# Shaping a minibinder for biotin carboxyl carrier protein

A methionine sits right beside the biotin-carrying lysine in the biotin carboxyl carrier protein of bacterial acetyl-CoA carboxylase. That protein is our target, and the methionine borders the site covered by a 68-residue minibinder. Every structure and every effect on binding described here is computed, and none is measured.

Target sequence: MRTSKIRALIRLVEDSGIEELEVTSWGRKVSIRKKAAGSNNNGHNPQVASKMPDKSIETAVIVSSSTPVGQSPEQPAAAPPVNKPAPRKENLQEIKSPMVGTFYRAPAPDARPFVEVGEKVSRGQVVCIIEAMKLMNEIESEFDGRVAEILVQNAQPVQFGQPLILIEPL

Starting binder: GSEYYRRFARAQRRMYRVFLRVARRLIGARRLRYYRIMMYAYEEDGKFVFEFRLRSKHSYWVIRLRPQ

Predicted starting complex, target first:
Amino acid sequence: MRTSKIRALIRLVEDSGIEELEVTSWGRKVSIRKKAAGSNNNGHNPQVASKMPDKSIETAVIVSSSTPVGQSPEQPAAAPPVNKPAPRKENLQEIKSPMVGTFYRAPAPDARPFVEVGEKVSRGQVVCIIEAMKLMNEIESEFDGRVAEILVQNAQPVQFGQPLILIEPL
Amino acid sequence: GSEYYRRFARAQRRMYRVFLRVARRLIGARRLRYYRIMMYAYEEDGKFVFEFRLRSKHSYWVIRLRPQ
């Protein structure tokens, strides 16, 4: 990444009310961290150039494990449901919403759903869409398996980390 | 409960705007339209950390943002 782009990113961090920006591409990582409010930096050589990146560089698909899912008290009489991921069947894999948005089972109102309960799915197969901020985000299965359950109705709002679809491994 | 999700929604909107500025500078507004964007988030120290993963046919980017 060229120095001029790095400088632009630094200014962006300073102006945007973020503490840290990290960009990873092709196994390279650039990390920019805003210094905490402490006036104790005096001609400090930023350690950006002092040593190679502190870790083996790897473009990793990071799975968000364990969700900080808050309660959503949308149902009146339900048993204590939602905050404890009840182990339904021990091998079920959850496909969770990566954002707040609207859940769609099909690419268009009149189209067939991407998947139905009981259907086999492959890793990389699109299983639904979450629309957020005018973006139609296709959600791909990260698992090979069979759709055990679809937990959200079409066109309903979903929250970050909300389970959408349960996949039973083959 | 619901205040937690409202706080998340506000954070998501704010960080998405910052993400777009970063992505446009790195990739370009024209090319960015060809990327599929996934967002992941987790809570750390009482703040929502956002990670945006961008995939095109030939490129893969990860942009992680921690708010102040």

The binder's helix lies across target residues including Leu12, Ile18, Val100 and that methionine, Met133. Its third strand pairs with the target strand running from Glu19 to Thr24. Each candidate carries substitutions in the binder and is compared with the template, the best design so far.

## 1. Position 39

What does p.Met39Leu do in the binder's first strand? Predicted affinity is essentially unchanged. Methionine rests against the target's Met99. Leucine, also hydrophobic, keeps that contact in a shifted pose and adds the target's Leu135 and a backbone hydrogen bond to Asn137. The extra contacts bring no clear gain, so the template stays.

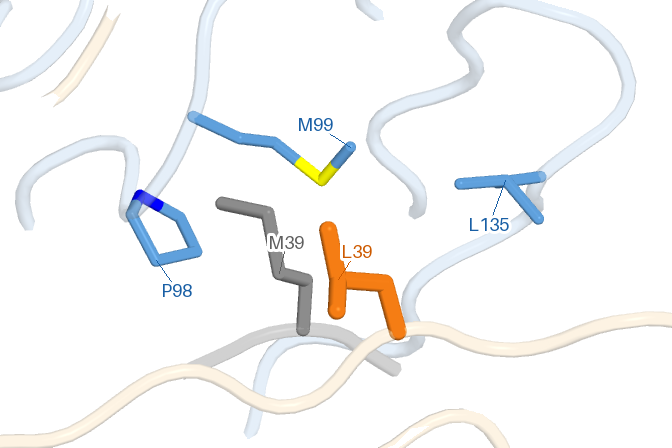
The p.Met39Leu substitution near target Pro98, Met99 and Leu135, with the old side chain gray, the new one orange and target residues blue. Dashes in these pictures mark polar contacts in a single prediction; the discussion ignores those that don't recur across predictions.

## 2. Positions 13 and 25

How does the helix take p.Arg13Glu with p.Arg25His? The pair is computed to be neutral and is set aside. Residue 13 only grazes the target's Met133 with either charge. Arg25 touches target Ala8, while histidine also reaches Leu9 and hydrogen-bonds with Lys5. Binder Leu26 loses its own bond to Lys5, which may cancel the benefit.

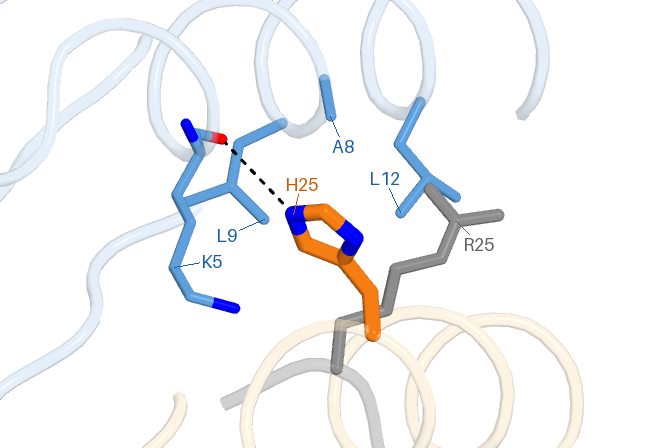
The p.Arg25His substitution beside target Lys5, Ala8, Leu9 and Leu12.

## 3. Position 62

What happens when p.Val62Phe puts a ring on the third strand? Predicted affinity holds level, and valine stays. Both residues make a backbone hydrogen bond with target Thr24, and phenylalanine also leans on it. The pose shifts: binder Tyr60 gains a bond to target Ser25, while binder Lys47 loses its salt bridge to Glu19.

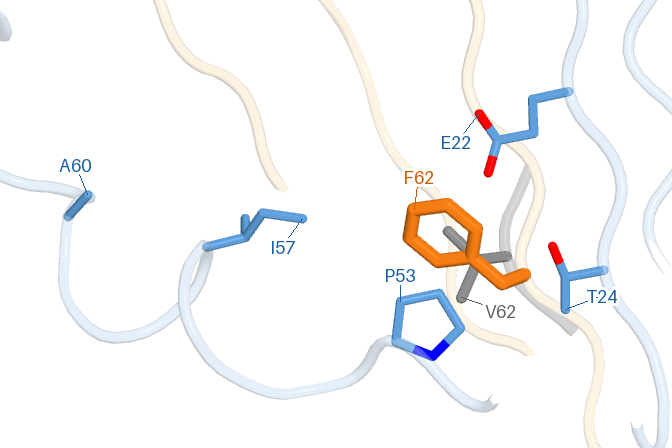
The p.Val62Phe substitution, with target residues including Glu22 and Thr24.

## 4. Positions 36, 64 and 67

What follows from p.Arg36His, p.Arg64Asp and p.Pro67Ile together? Predicted affinity decreases sharply, and no reliable pose emerges. In the template, Arg36 and Arg64 form salt bridges with target Glu138 and Glu20, while Pro67 hardly makes contact. Losing both positive charges and placing aspartate near glutamates is a plausible cause, though no substitution is isolated. The candidate is dropped.

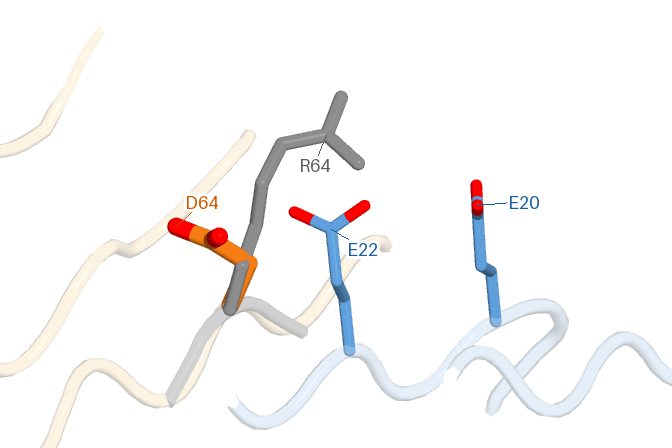
The p.Arg64Asp substitution, overlaid on the template's pose, by target Glu20 and Glu22.

## 5. Position 14

How does p.Arg14Trp fare on the helix? The computed effect is negligible, so arginine remains. It hydrogen-bonds to the backbone of target Gly17, whereas tryptophan lies against Gly17 and Ile18. Binder Tyr16 gains a bond to target Met133, but binder Gln68 loses its hold on Gly17 and Ile18. The exchange appears to be even.

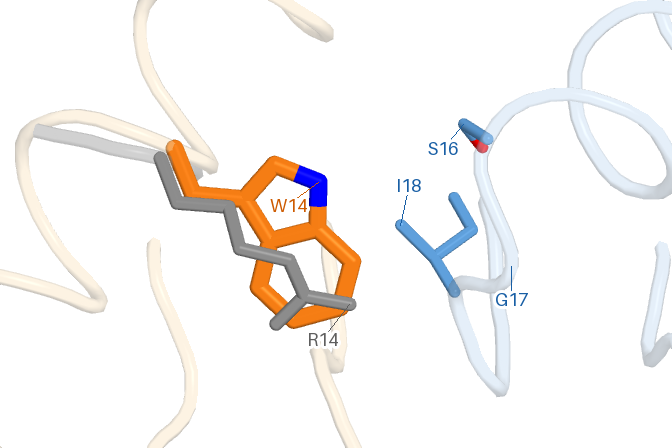
The p.Arg14Trp substitution near target Ser16, Gly17 and Ile18.

## 6. Positions 62 and 65

What do p.Val62Met and p.Leu65Lys do to the third strand? They are computed to be strongly unfavorable, leaving no trustworthy pose, and are discarded. Val62 pairs with target Thr24 through its backbone, and Leu65 sits against target Leu21. Since position 62 tolerates phenylalanine, suspicion falls on lysine bringing charge into a hydrophobic contact, but this remains an inference.

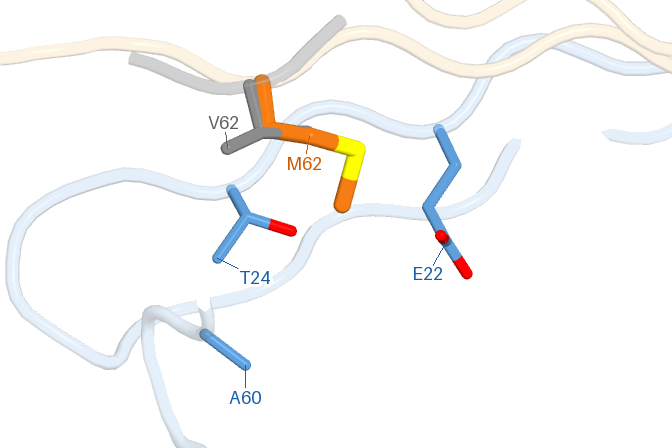
The p.Val62Met substitution, superimposed on the template's pose, near target Glu22, Thr24 and Ala60.

## 7. Positions 59 and 68

What comes of the loop substitutions p.Ser59Ala and p.Gln68Met? Predicted affinity scarcely moves, and neither is kept. Residue 59 brushes target Trp26 before and after. Methionine reproduces glutamine's contacts with target Gly17, Ile18, Glu19 and Lys34, including the hydrogen bond to Gly17. That bond uses the backbone, so it needs no polar side chain.

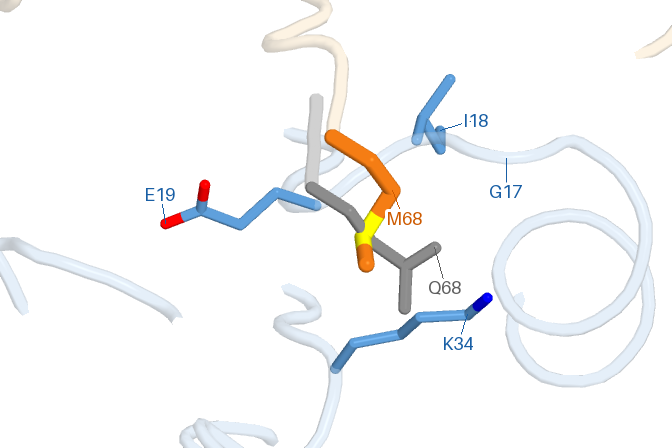
The p.Gln68Met substitution among target Gly17, Ile18, Glu19 and Lys34.

## 8. Positions 5, 21 and 39

Where do p.Tyr5His, p.Arg21Tyr and p.Met39Trp lead? Predicted affinity ends up about where it was, and the template stands. Residue 5 still touches target Gln159. Tyrosine at 21 keeps target Leu12 but gives up arginine's hydrogen bond to Ser16. Tryptophan retains Met99 and adds Ala132 and a backbone bond to Asn137. Other contacts come and go, apparently in balance.

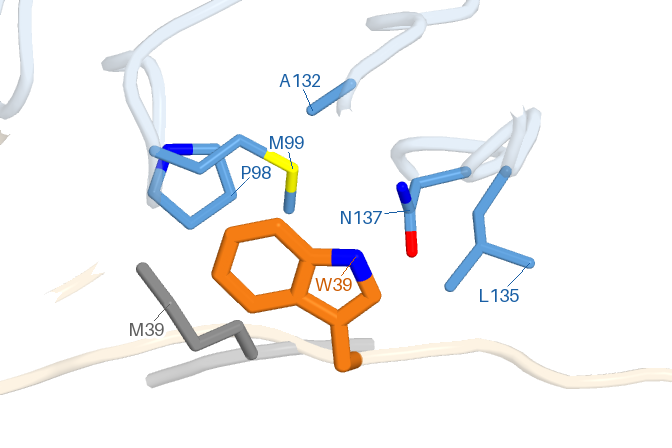
The p.Met39Trp substitution, with target residues including Met99, Ala132 and Asn137.

## 9. Positions 4 and 53

What is the effect of p.Tyr4Trp with p.Arg53Val? Predicted affinity decreases, so both are left behind. Helix residue 4 has no lasting target contact in either form, and valine loses the faint approach of second-strand Arg53 to target Ala60, Val61 and Ile62. The pose moves and the bridge from binder Lys47 to target Glu19 disappears, suggesting an indirect effect.

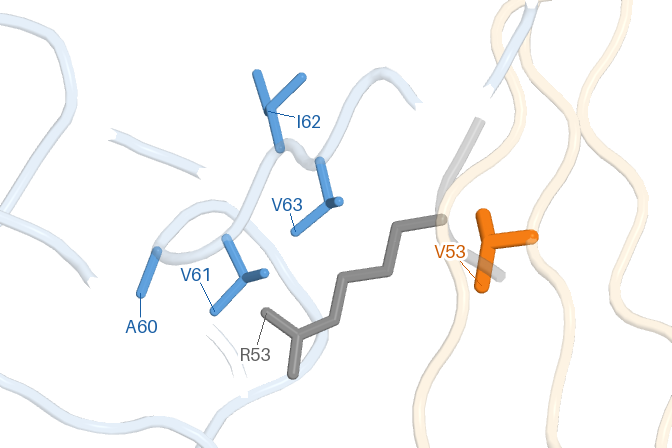
The p.Arg53Val substitution near target Ala60, Val61, Ile62 and Val63.

## 10. Positions 25 and 62

How do p.Arg25Ile and p.Val62Thr perform together? Predicted affinity increases, and this candidate becomes the template. Where arginine touches only target Ala8, isoleucine nestles against Lys5, Ala8 and Leu9, a largely nonpolar surface. Threonine, branched like valine and suited to strands, preserves the backbone bond to Thr24. The pose shifts, and binder Ile63 leaves target Val23. Tighter helix packing may help, but histidine reaches the same residues in candidate 2 without a gain, and neither substitution is tested alone.

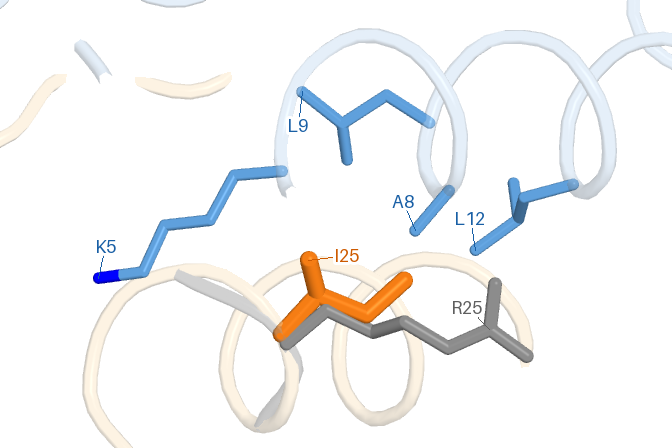
The p.Arg25Ile substitution by target Lys5, Ala8, Leu9 and Leu12, with the old binder laid onto the new pose.

## 11. Position 47

What does p.Lys47Arg do in the second strand? It is computed to make little difference and is not adopted. Lys47 has no stable target contact in this template, and arginine, with the same charge, finds none either. The pose shifts, and binder Val18 loses touch with target Ser16.

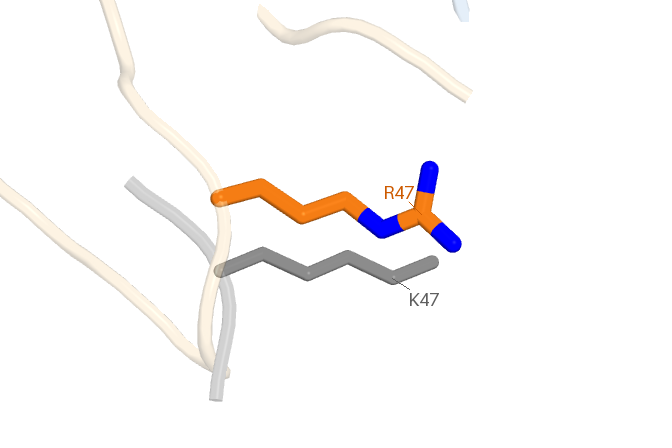
The p.Lys47Arg substitution, with no target residue near enough to draw.

## 12. Positions 5, 47 and 48

And if p.Lys47Arg comes with p.Tyr5Asn and p.Phe48Trp? This combination is computed to be favorable, and all three enter the template. In an altered pose, Arg47 forms a salt bridge with target Glu19. Asn5 settles against target Gln159, whereas tyrosine only skims Phe160. Residue 48 remains without a steady contact. Because arginine alone gives no gain, the improvement seems to need at least one of its companions.

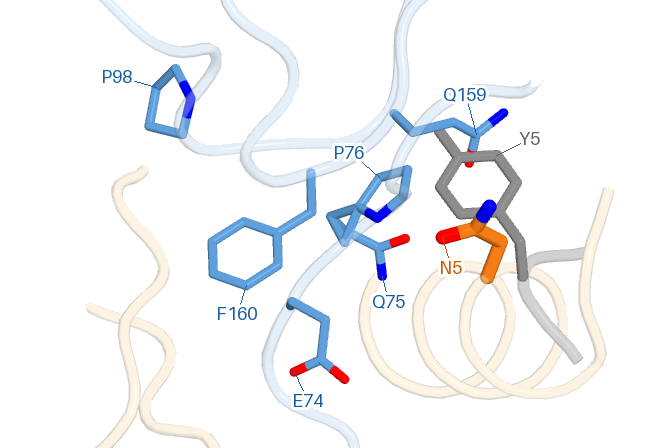
The p.Tyr5Asn substitution, with target residues including Pro98, Gln159 and Phe160.

## 13. Position 7

How does the helix respond to p.Arg7Tyr? The substitution is computed to be unfavorable, and arginine stays. Neither side chain makes a persistent contact with the target, so the contacts do not explain the loss.

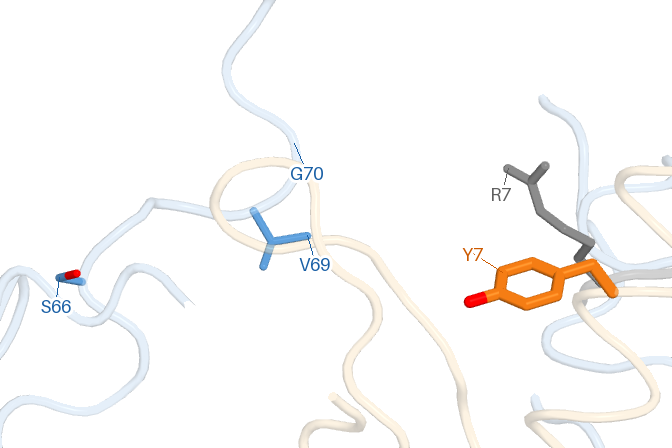
The p.Arg7Tyr substitution, with target Ser66, Val69 and Gly70.

## 14. Position 8

What does one hydroxyl group do in p.Phe8Tyr? It brings a large decrease in predicted affinity, and phenylalanine is retained. Both rings lie against target Val100 and Phe160, but with tyrosine, binder Ala41 loses its backbone hydrogen bond to target Pro98. The hydroxyl may fit poorly in this hydrophobic spot and disturb the neighboring strand.

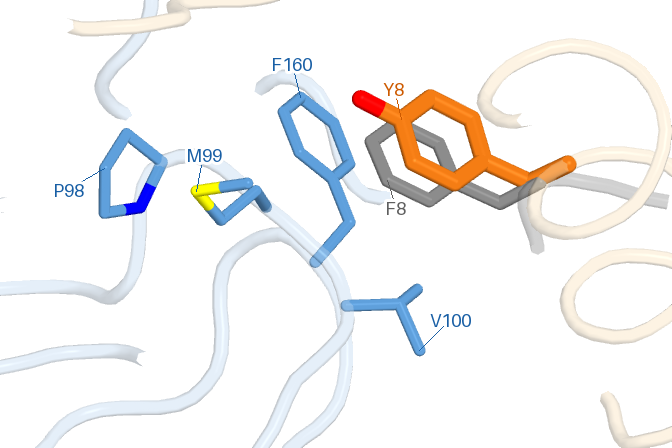
The p.Phe8Tyr substitution beside target Pro98, Met99, Val100 and Phe160.

## 15. Position 42

What does p.Tyr42Arg bring to the first strand? Predicted affinity increases, and arginine joins the template. Old and new side chains both make only glancing contact with target Phe160, so the interface offers no evident reason for the gain.

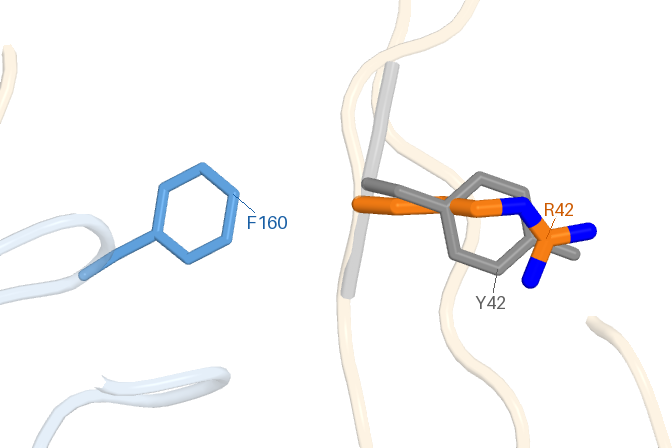
The p.Tyr42Arg substitution near target Phe160.

## 16. Positions 5, 36 and 47

How do p.Asn5Lys, p.Arg36Asp and p.Arg47Gln combine? They are computed to be highly unfavorable, and the template is kept. Residue 5 leaves target Gln159, and the salt bridges from Arg36 to target Glu138 and from Arg47 to Glu19 both vanish. Binder Gln12 also loses its hold on target Val100. Poorer charge matching is a likely contributor, though the blame cannot be divided.

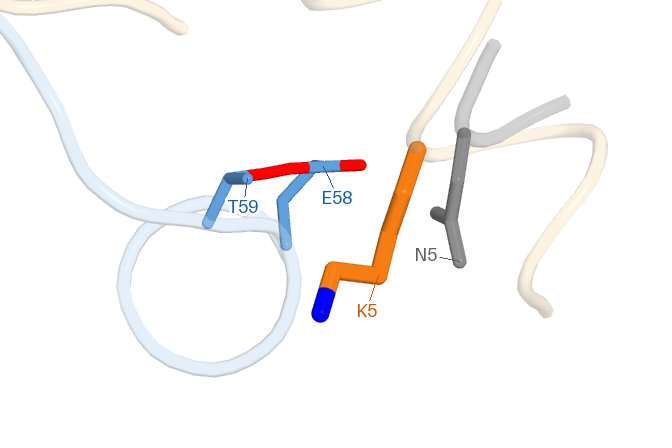
The p.Asn5Lys substitution near target Glu58 and Thr59, with the old binder overlaid on the new pose.

## What the target wants from a binder

The best design is candidate 15, which carries p.Tyr5Asn, p.Arg25Ile, p.Tyr42Arg, p.Lys47Arg, p.Phe48Trp and p.Val62Thr. Its predicted affinity is far higher than the starting binder's, and its interface is modelled with confidence.

Final binder: GSEYNRRFARAQRRMYRVFLRVARILIGARRLRYYRIMMYAREEDGRWVFEFRLRSKHSYWTIRLRPQ

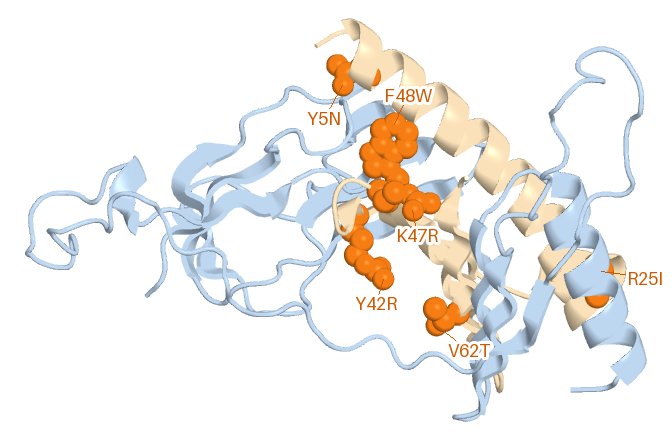
The whole final complex, with the target pale blue, the binder pale orange and side chains that differ from the start as orange spheres.

The predictions favor a nonpolar contact face. Binder Phe8, the position most clearly shown to matter, meets target Met99, Val100 and Phe160. Binder Val22, Ile25, Leu26 and Leu65 cover the patch around target Leu9, Leu12, Leu21 and Val23.

They also favor arginines facing the target's glutamates: binder Arg36 with Glu138, Arg47 with Glu19, Arg64 with Glu22 and Arg66 with Glu20. Backbone hydrogen bonds from binder positions 41, 62, 64 and 66 hold the strands to the target. Positions 14, 39 and 68 accept varied side chains, while Arg7 and Arg42 are favored over tyrosine for reasons the contacts leave open.

The predictions argue against a hydroxyl on the ring at position 8. Less certainly, because these substitutions come only in combinations, they argue against lysine at 65 and acidic residues at 36 or 64.